Engineer: The target is a DUF6318 domain-containing protein from Nocardioides. Its site spans a face of beta strands, their loops and neighbouring helices.

Target sequence: MRRHLAYAAALLLALTACSGDDPEPKVADPTPSASPSPSESAAPAKEEWEKKTDDGAVAFVEHWVDVFNKARSGGDTEELSRLSSPDCETCSNFMKLIDQIYGAGGSVETKGWRVAQFGEPLNSPAAESVLPISVDQAPQILRKTADSKPQRNSGGRAGFIAFIAWNSGRWQMTRLDITE

Starting 94-residue minibinder: SRRFRRNARDVEFFARFLIRYLRRRGDPRGVRALRSLLRAFRRNRSRRTFRRLLRGIRAVVADIRSNSYYSNPDDSEEDYNAFFGDPDSDDDDD

Analyst: The binder's first and third helices lie on the strands, and its long tail loop reaches the target's helices. All structures and outcomes here are computed, not measured, and may be mistaken.

Engineer: I'll name binder residues by their substitutions, then their target partners. In helix 3, R65 salt-bridges E128 and touches F163, while G85 in the tail grazes Q137. What is your verdict on R65H with G85T?

Analyst: Unfavourable; predicted binding goes down. The mutant has no reliable placement, so losing the salt bridge is only a possible cause.

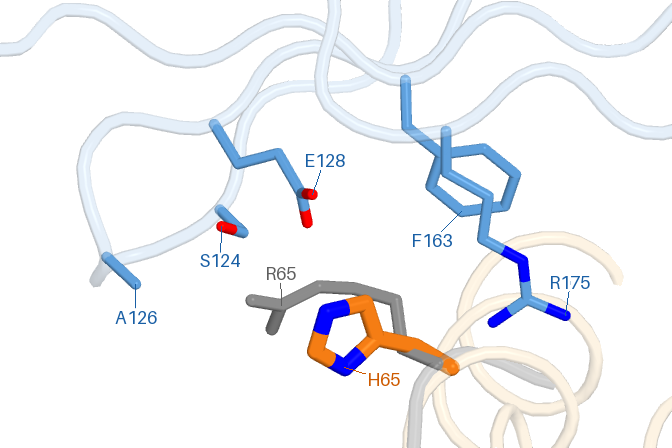
R65H laid onto the earlier pose, with the old side chain gray, the new orange, and target residues including E128 and F163 blue. Here and below, any dashes link polar atoms that lie close in one sampled model; some don't hold up in repeat predictions, and the text doesn't count them.

Engineer: In helix 1, F13 covers Q117, F118, G119, P132 and S134, and R20 salt-bridges E180. Do F13Y and R20H tighten or loosen binding?

Analyst: Loosen it, the prediction suggests. Y13 hydrogen-bonds to S134 but leaves F118, G119 and P132, and H20 loses the bridge. Either loss could matter.

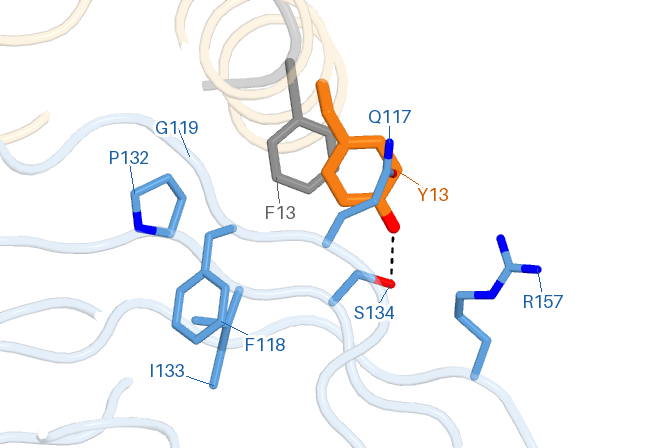
F13Y beside target Q117, F118, P132 and S134.

Engineer: What would you expect from R20W, Y21H, S71L and D79V? R20 pairs with E180, and Y21 touches I161 and T179 and hydrogen-bonds to D177. In the tail, S71 grazes R175 and D79 hydrogen-bonds to T90 and N93.

Analyst: Expect much weaker binding. No dependable pose emerges, perhaps because several polar links are disturbed together.

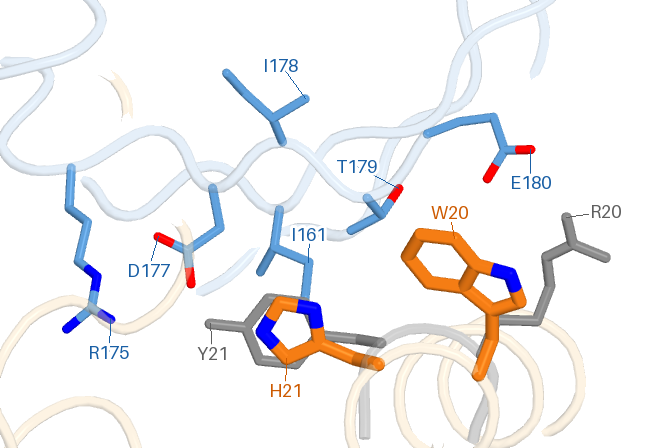
Y21H and R20W near target I161, D177, T179 and E180.

Engineer: L18 in helix 1 only brushes I161. Is L18E likely to be harmful?

Analyst: Yes, it is predicted to be very harmful, and the pose is uncertain. A charge probably sits poorly beside hydrophobic I161, or disrupts the binder's own packing.

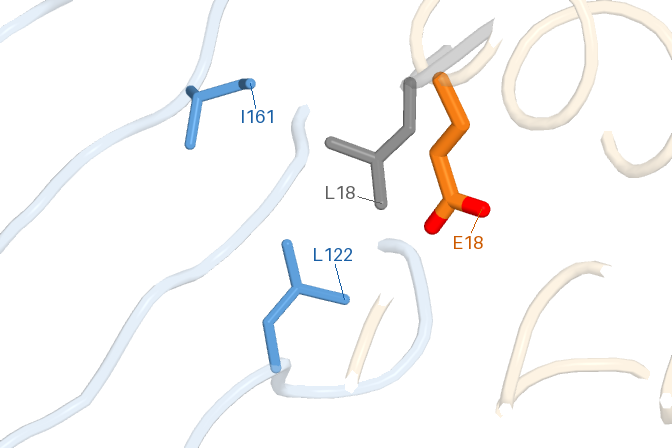
L18E near target L122 and I161.

Engineer: N7 in helix 1 skims E120, as G85 does Q137. How do you judge N7A with G85N?

Analyst: Favourably; predicted binding rises, and this becomes the working design. A7 has no lasting contact, while N85 hydrogen-bonds to Q137 and the A138 backbone. That may anchor the tail, though alanine could also steady the helix.

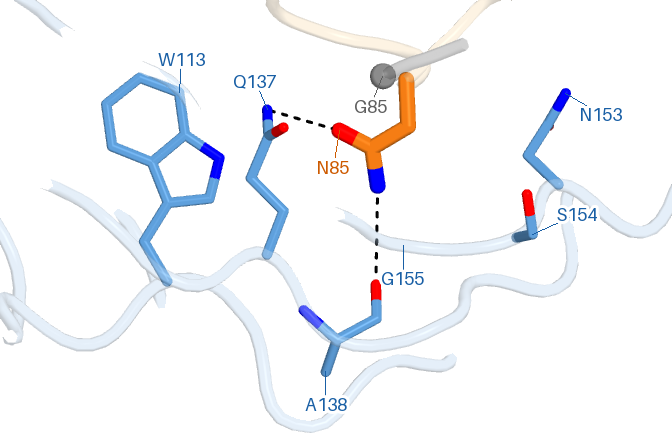
G85N beside target Q137 and A138.

Engineer: R65 now bonds to S124 as well as E128, and D79 still holds T90 and N93. Is binding tighter or looser with R65W and D79E?

Analyst: Looser, as modelled. In a shifted pose, W65 lies against E128 and F163, and E79 keeps both hydrogen bonds. Trading the E128 salt bridge for a hydrogen bond may contribute.

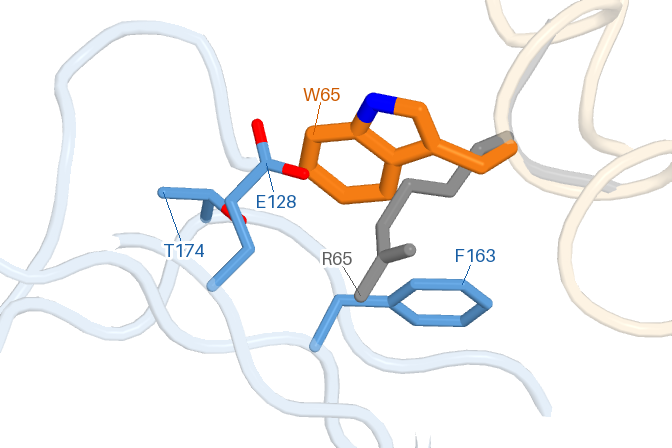
R65W near target E128 and F163, with the old binder laid onto the new pose.

Engineer: D10 in helix 1 sits against E120, another acid. What should I expect from D10S?

Analyst: Expect stronger binding, probably, so it is kept. S10 hydrogen-bonds to the E120 backbone, and the neutral side chain presumably relieves repulsion.

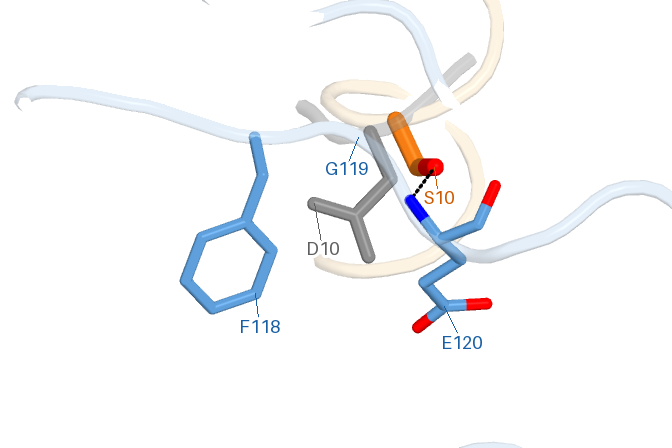
D10S beside target G119 and E120.

Engineer: R6, a helical turn away, hardly reaches E120. Would R6Y hurt?

Analyst: Yes, by prediction. Y6 is equally peripheral, and the contacts don't explain the drop.

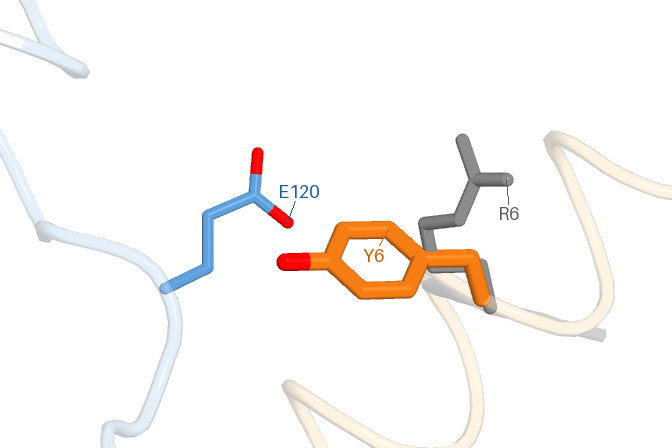
R6Y near target E120.

Engineer: What verdict would you give G56A, R65E, E78L and F84N? G56 in helix 3 has no steady partner, and R65 pairs with E128. In the tail, E78 grazes I178 and F84 rests on I101 and L142.

Analyst: Favourable; computed binding goes up, and all four carry forward. The pose shifts. E65 hydrogen-bonds to S124 and touches F163 despite the nearby E128 charge, N84 bonds to N153, L78 brushes F94, and A56 stays unengaged. Binder R6 and R20 gain salt bridges to E120 and E180, so the benefit may lie in the overall rearrangement.

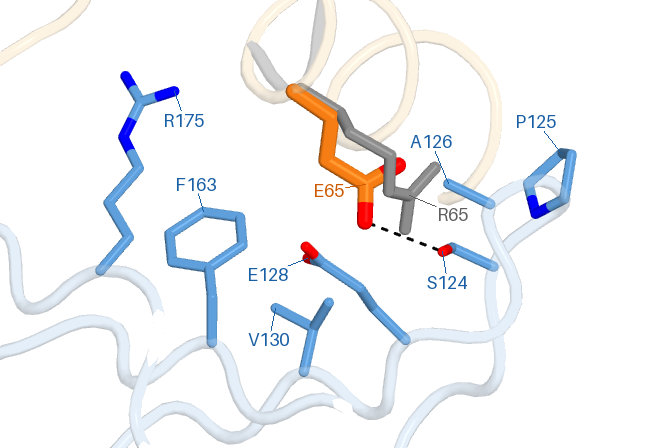
R65E among target S124, E128 and F163.

Engineer: R6 now bridges to E120, and the tail's N72 hydrogen-bonds to T90 and the L176 and I178 backbones. Do R6H and N72M tighten or loosen things?

Analyst: They loosen predicted binding. H6 merely skims E120, and M72 skims E89. The lost polar links are plausible causes, since methionine cannot replace an amide's hydrogen bonds.

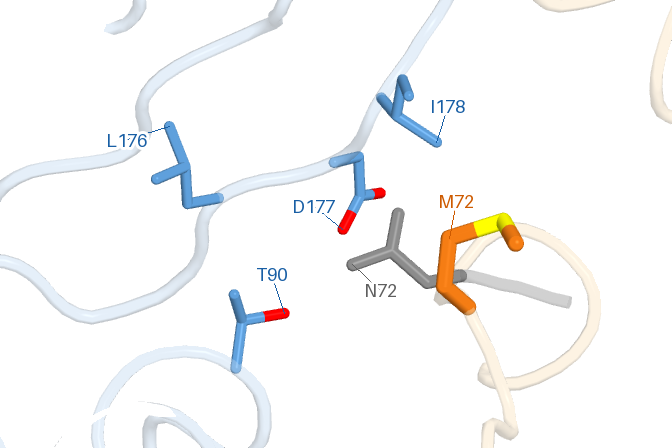
N72M near target T90, L176 and I178.

Engineer: Given that same R6 bridge, and R58 in helix 3 lying on L122, what about R6F with R58K?

Analyst: Expect weaker binding, likely. K58 still touches L122, while F6 meets E120 without a complementary charge, which may be the cost.

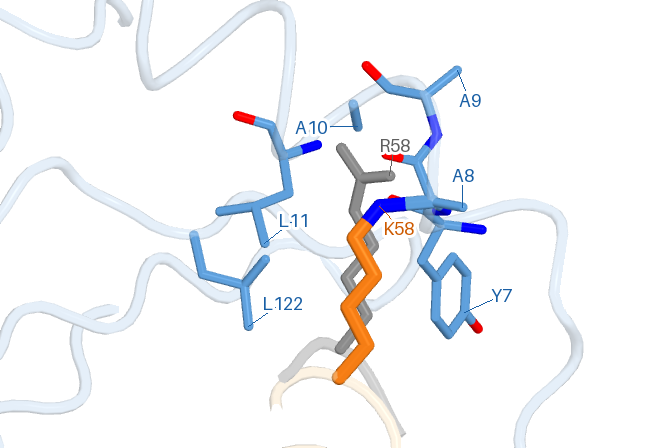
R58K with target residues including L122.

Engineer: F17 in helix 1 covers P132, I133, S134, G159, I161 and T179, while the tail's D90 has no steady partner. Are F17M and D90S harmful?

Analyst: No, they are predicted to help, and both are kept. M17 retains P132, G159 and T179, and S90 grazes R152. Binder F13 gains I133 and L18 gains I161, so a slimmer residue 17 may let its neighbours settle.

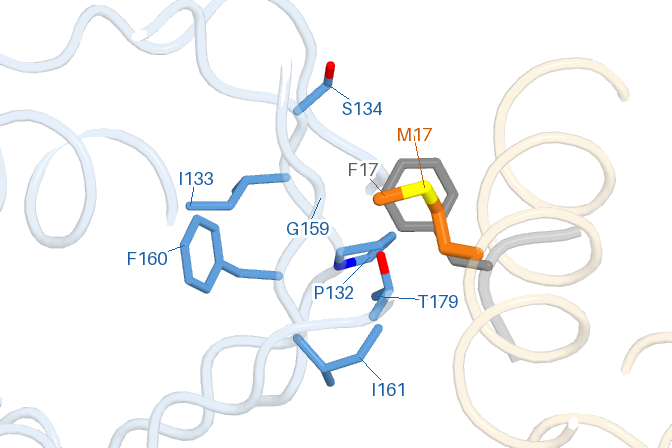
F17M beside target P132, G159 and T179.

Engineer: M17 holds those contacts, Y21 hydrogen-bonds to R175 and D177, and the tail's D75 brushes I178. Your verdict on M17L, Y21F and D75E?

Analyst: Favourable; modelled binding rises, and they join the working design. L17 touches P132 and T179, F21 lies on D177 and T179, and E75 bonds through its backbone to N93. The tyrosine hydroxyl seems dispensable here, though no single substitution can take the credit.

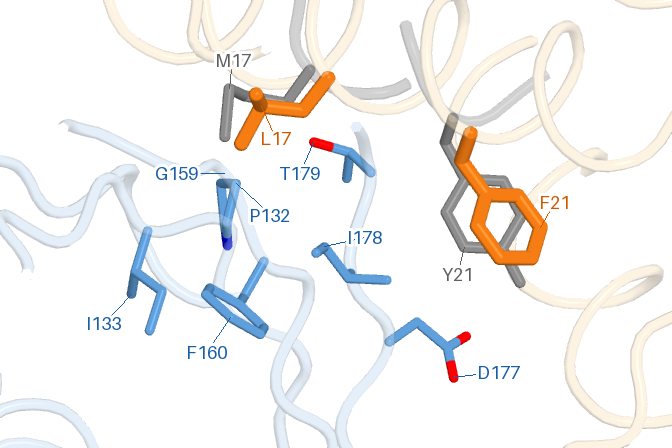
Y21F and M17L beside target P132, D177 and T179.

Engineer: Loop residues S46 and P87 have no lasting target contact. With S46T and P87L, is binding tightened or loosened?

Analyst: Seemingly neither, in the prediction, so the working design stands. T46 remains free, and L87 reaches A158, F160, I178 and E180 in a shifted pose. Losses elsewhere, including L17 against T179, may offset that.

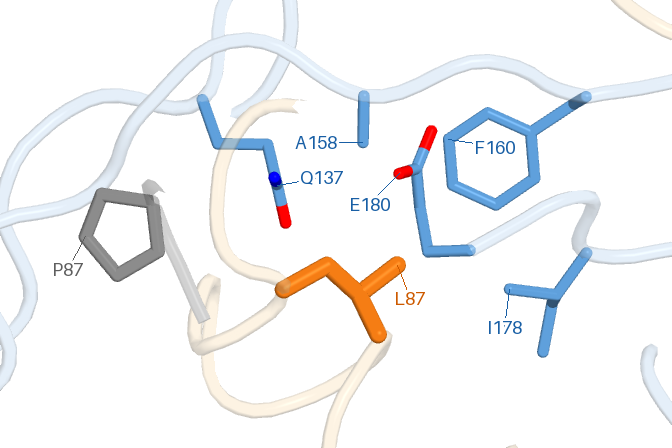
P87L near target A158, F160 and I178, with the old binder laid onto the new pose.

Engineer: F14 in helix 1 rests on L122 and P132, and the tail's Y80 on L97, I101, L142 and K144. What would F14I with Y80E do?

Analyst: Expect weaker binding. The pose moves, and I14 keeps both partners, but E80 only grazes Q151. Glutamate probably cannot replace a ring on that largely hydrophobic patch, though I14 may share the blame.

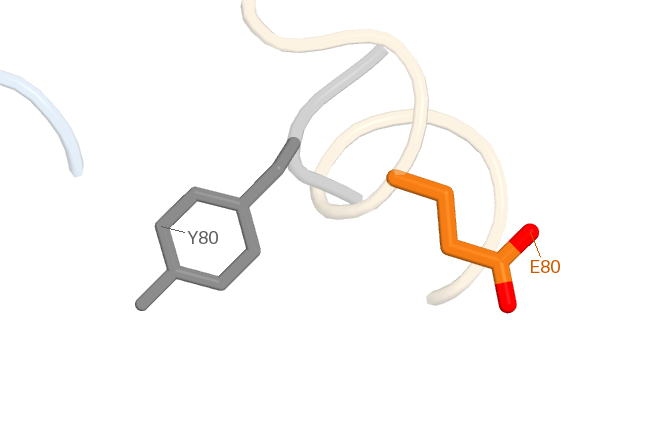
Y80E with the old binder laid onto the new pose and no target residue close enough to draw.

Engineer: F14 again starts on L122 and P132, and terminal D94 is unengaged. Is F14R with D94S likely to do harm?

Analyst: Yes, predicted binding falls sharply. R14 bonds to the E120 backbone but brings a charge against L122 and P132, the likely problem. S94 finds no steady partner.

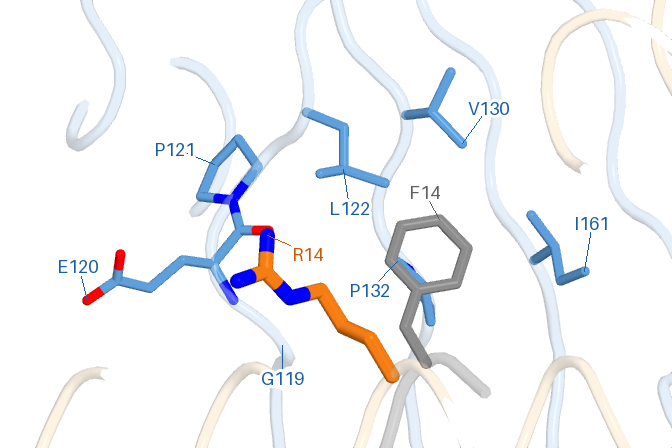
F14R beside target E120, L122 and P132.

Engineer: How do you rate R6M, F14Y, E65Q and S90D? R6 now only skims E120, F14 covers L122 and P132, E65 bonds to S124 and the A127 backbone, and S90 is free.

Analyst: Very unfavourable; computed binding drops steeply. Y14 adds a hydrogen bond to the V130 backbone, Q65 swaps its bonds for one to E128, and M6 and D90 make no steady contact. A hydroxyl in a hydrophobic patch or the lost loop bonds could be responsible.

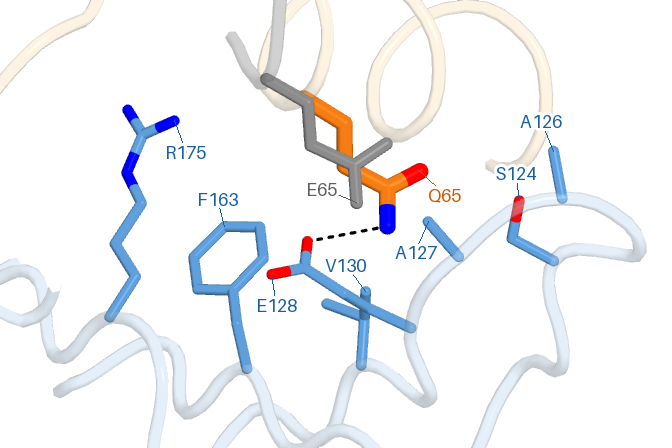
E65Q among target S124, A127, E128 and F163.

Engineer: Which design is best overall?

Analyst: The one carrying N7A, D10S, F17L, Y21F, G56A, R65E, D75E, E78L, F84N, G85N and D90S. It is predicted to bind far better than the start, with a confidently modelled interface.

Final sequence: SRRFRRAARSVEFFARLLIRFLRRRGDPRGVRALRSLLRAFRRNRSRRTFRRLLRAIRAVVADIESNSYYSNPDESELDYNAFNNDPDSSDDDD

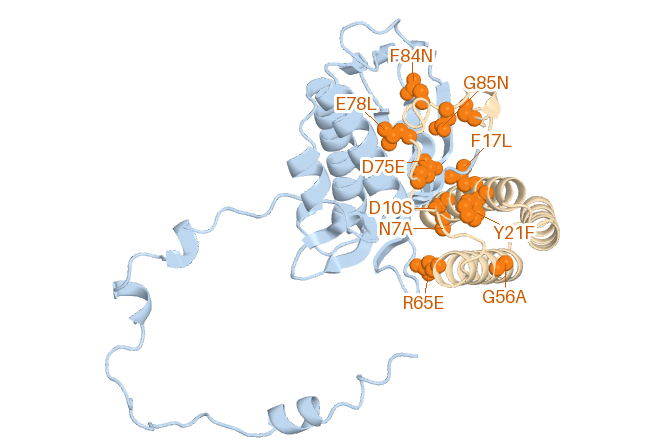
The final complex, with the target pale blue, the binder pale orange and changed side chains as orange spheres.

Engineer: So what does this target want from a binder?

Analyst: The predictions favour two hydrophobic anchors. In helix 1, binder F13, F14, L17, L18 and F21 cover the strand face around target L122, P132, I161 and T179, with phenylalanine preferred at 13 and 14 and an aliphatic residue sufficient at 17. In the tail, aromatic Y80 lies on target L97, I101 and L142, and F83, never varied, on F68, F94 and I98.

Around these, they favour hydrogen-bonding side chains: small, neutral S10 by target E120, E65 by S124, N72 by D177, and N85 by Q137. They disfavour an acid at binder position 10 or 18 and ring side chains at 6. Less certainly, because those substitutions come in groups, they also disfavour a charge at 14 or 80 and a hydroxyl on the rings at 13 and 14.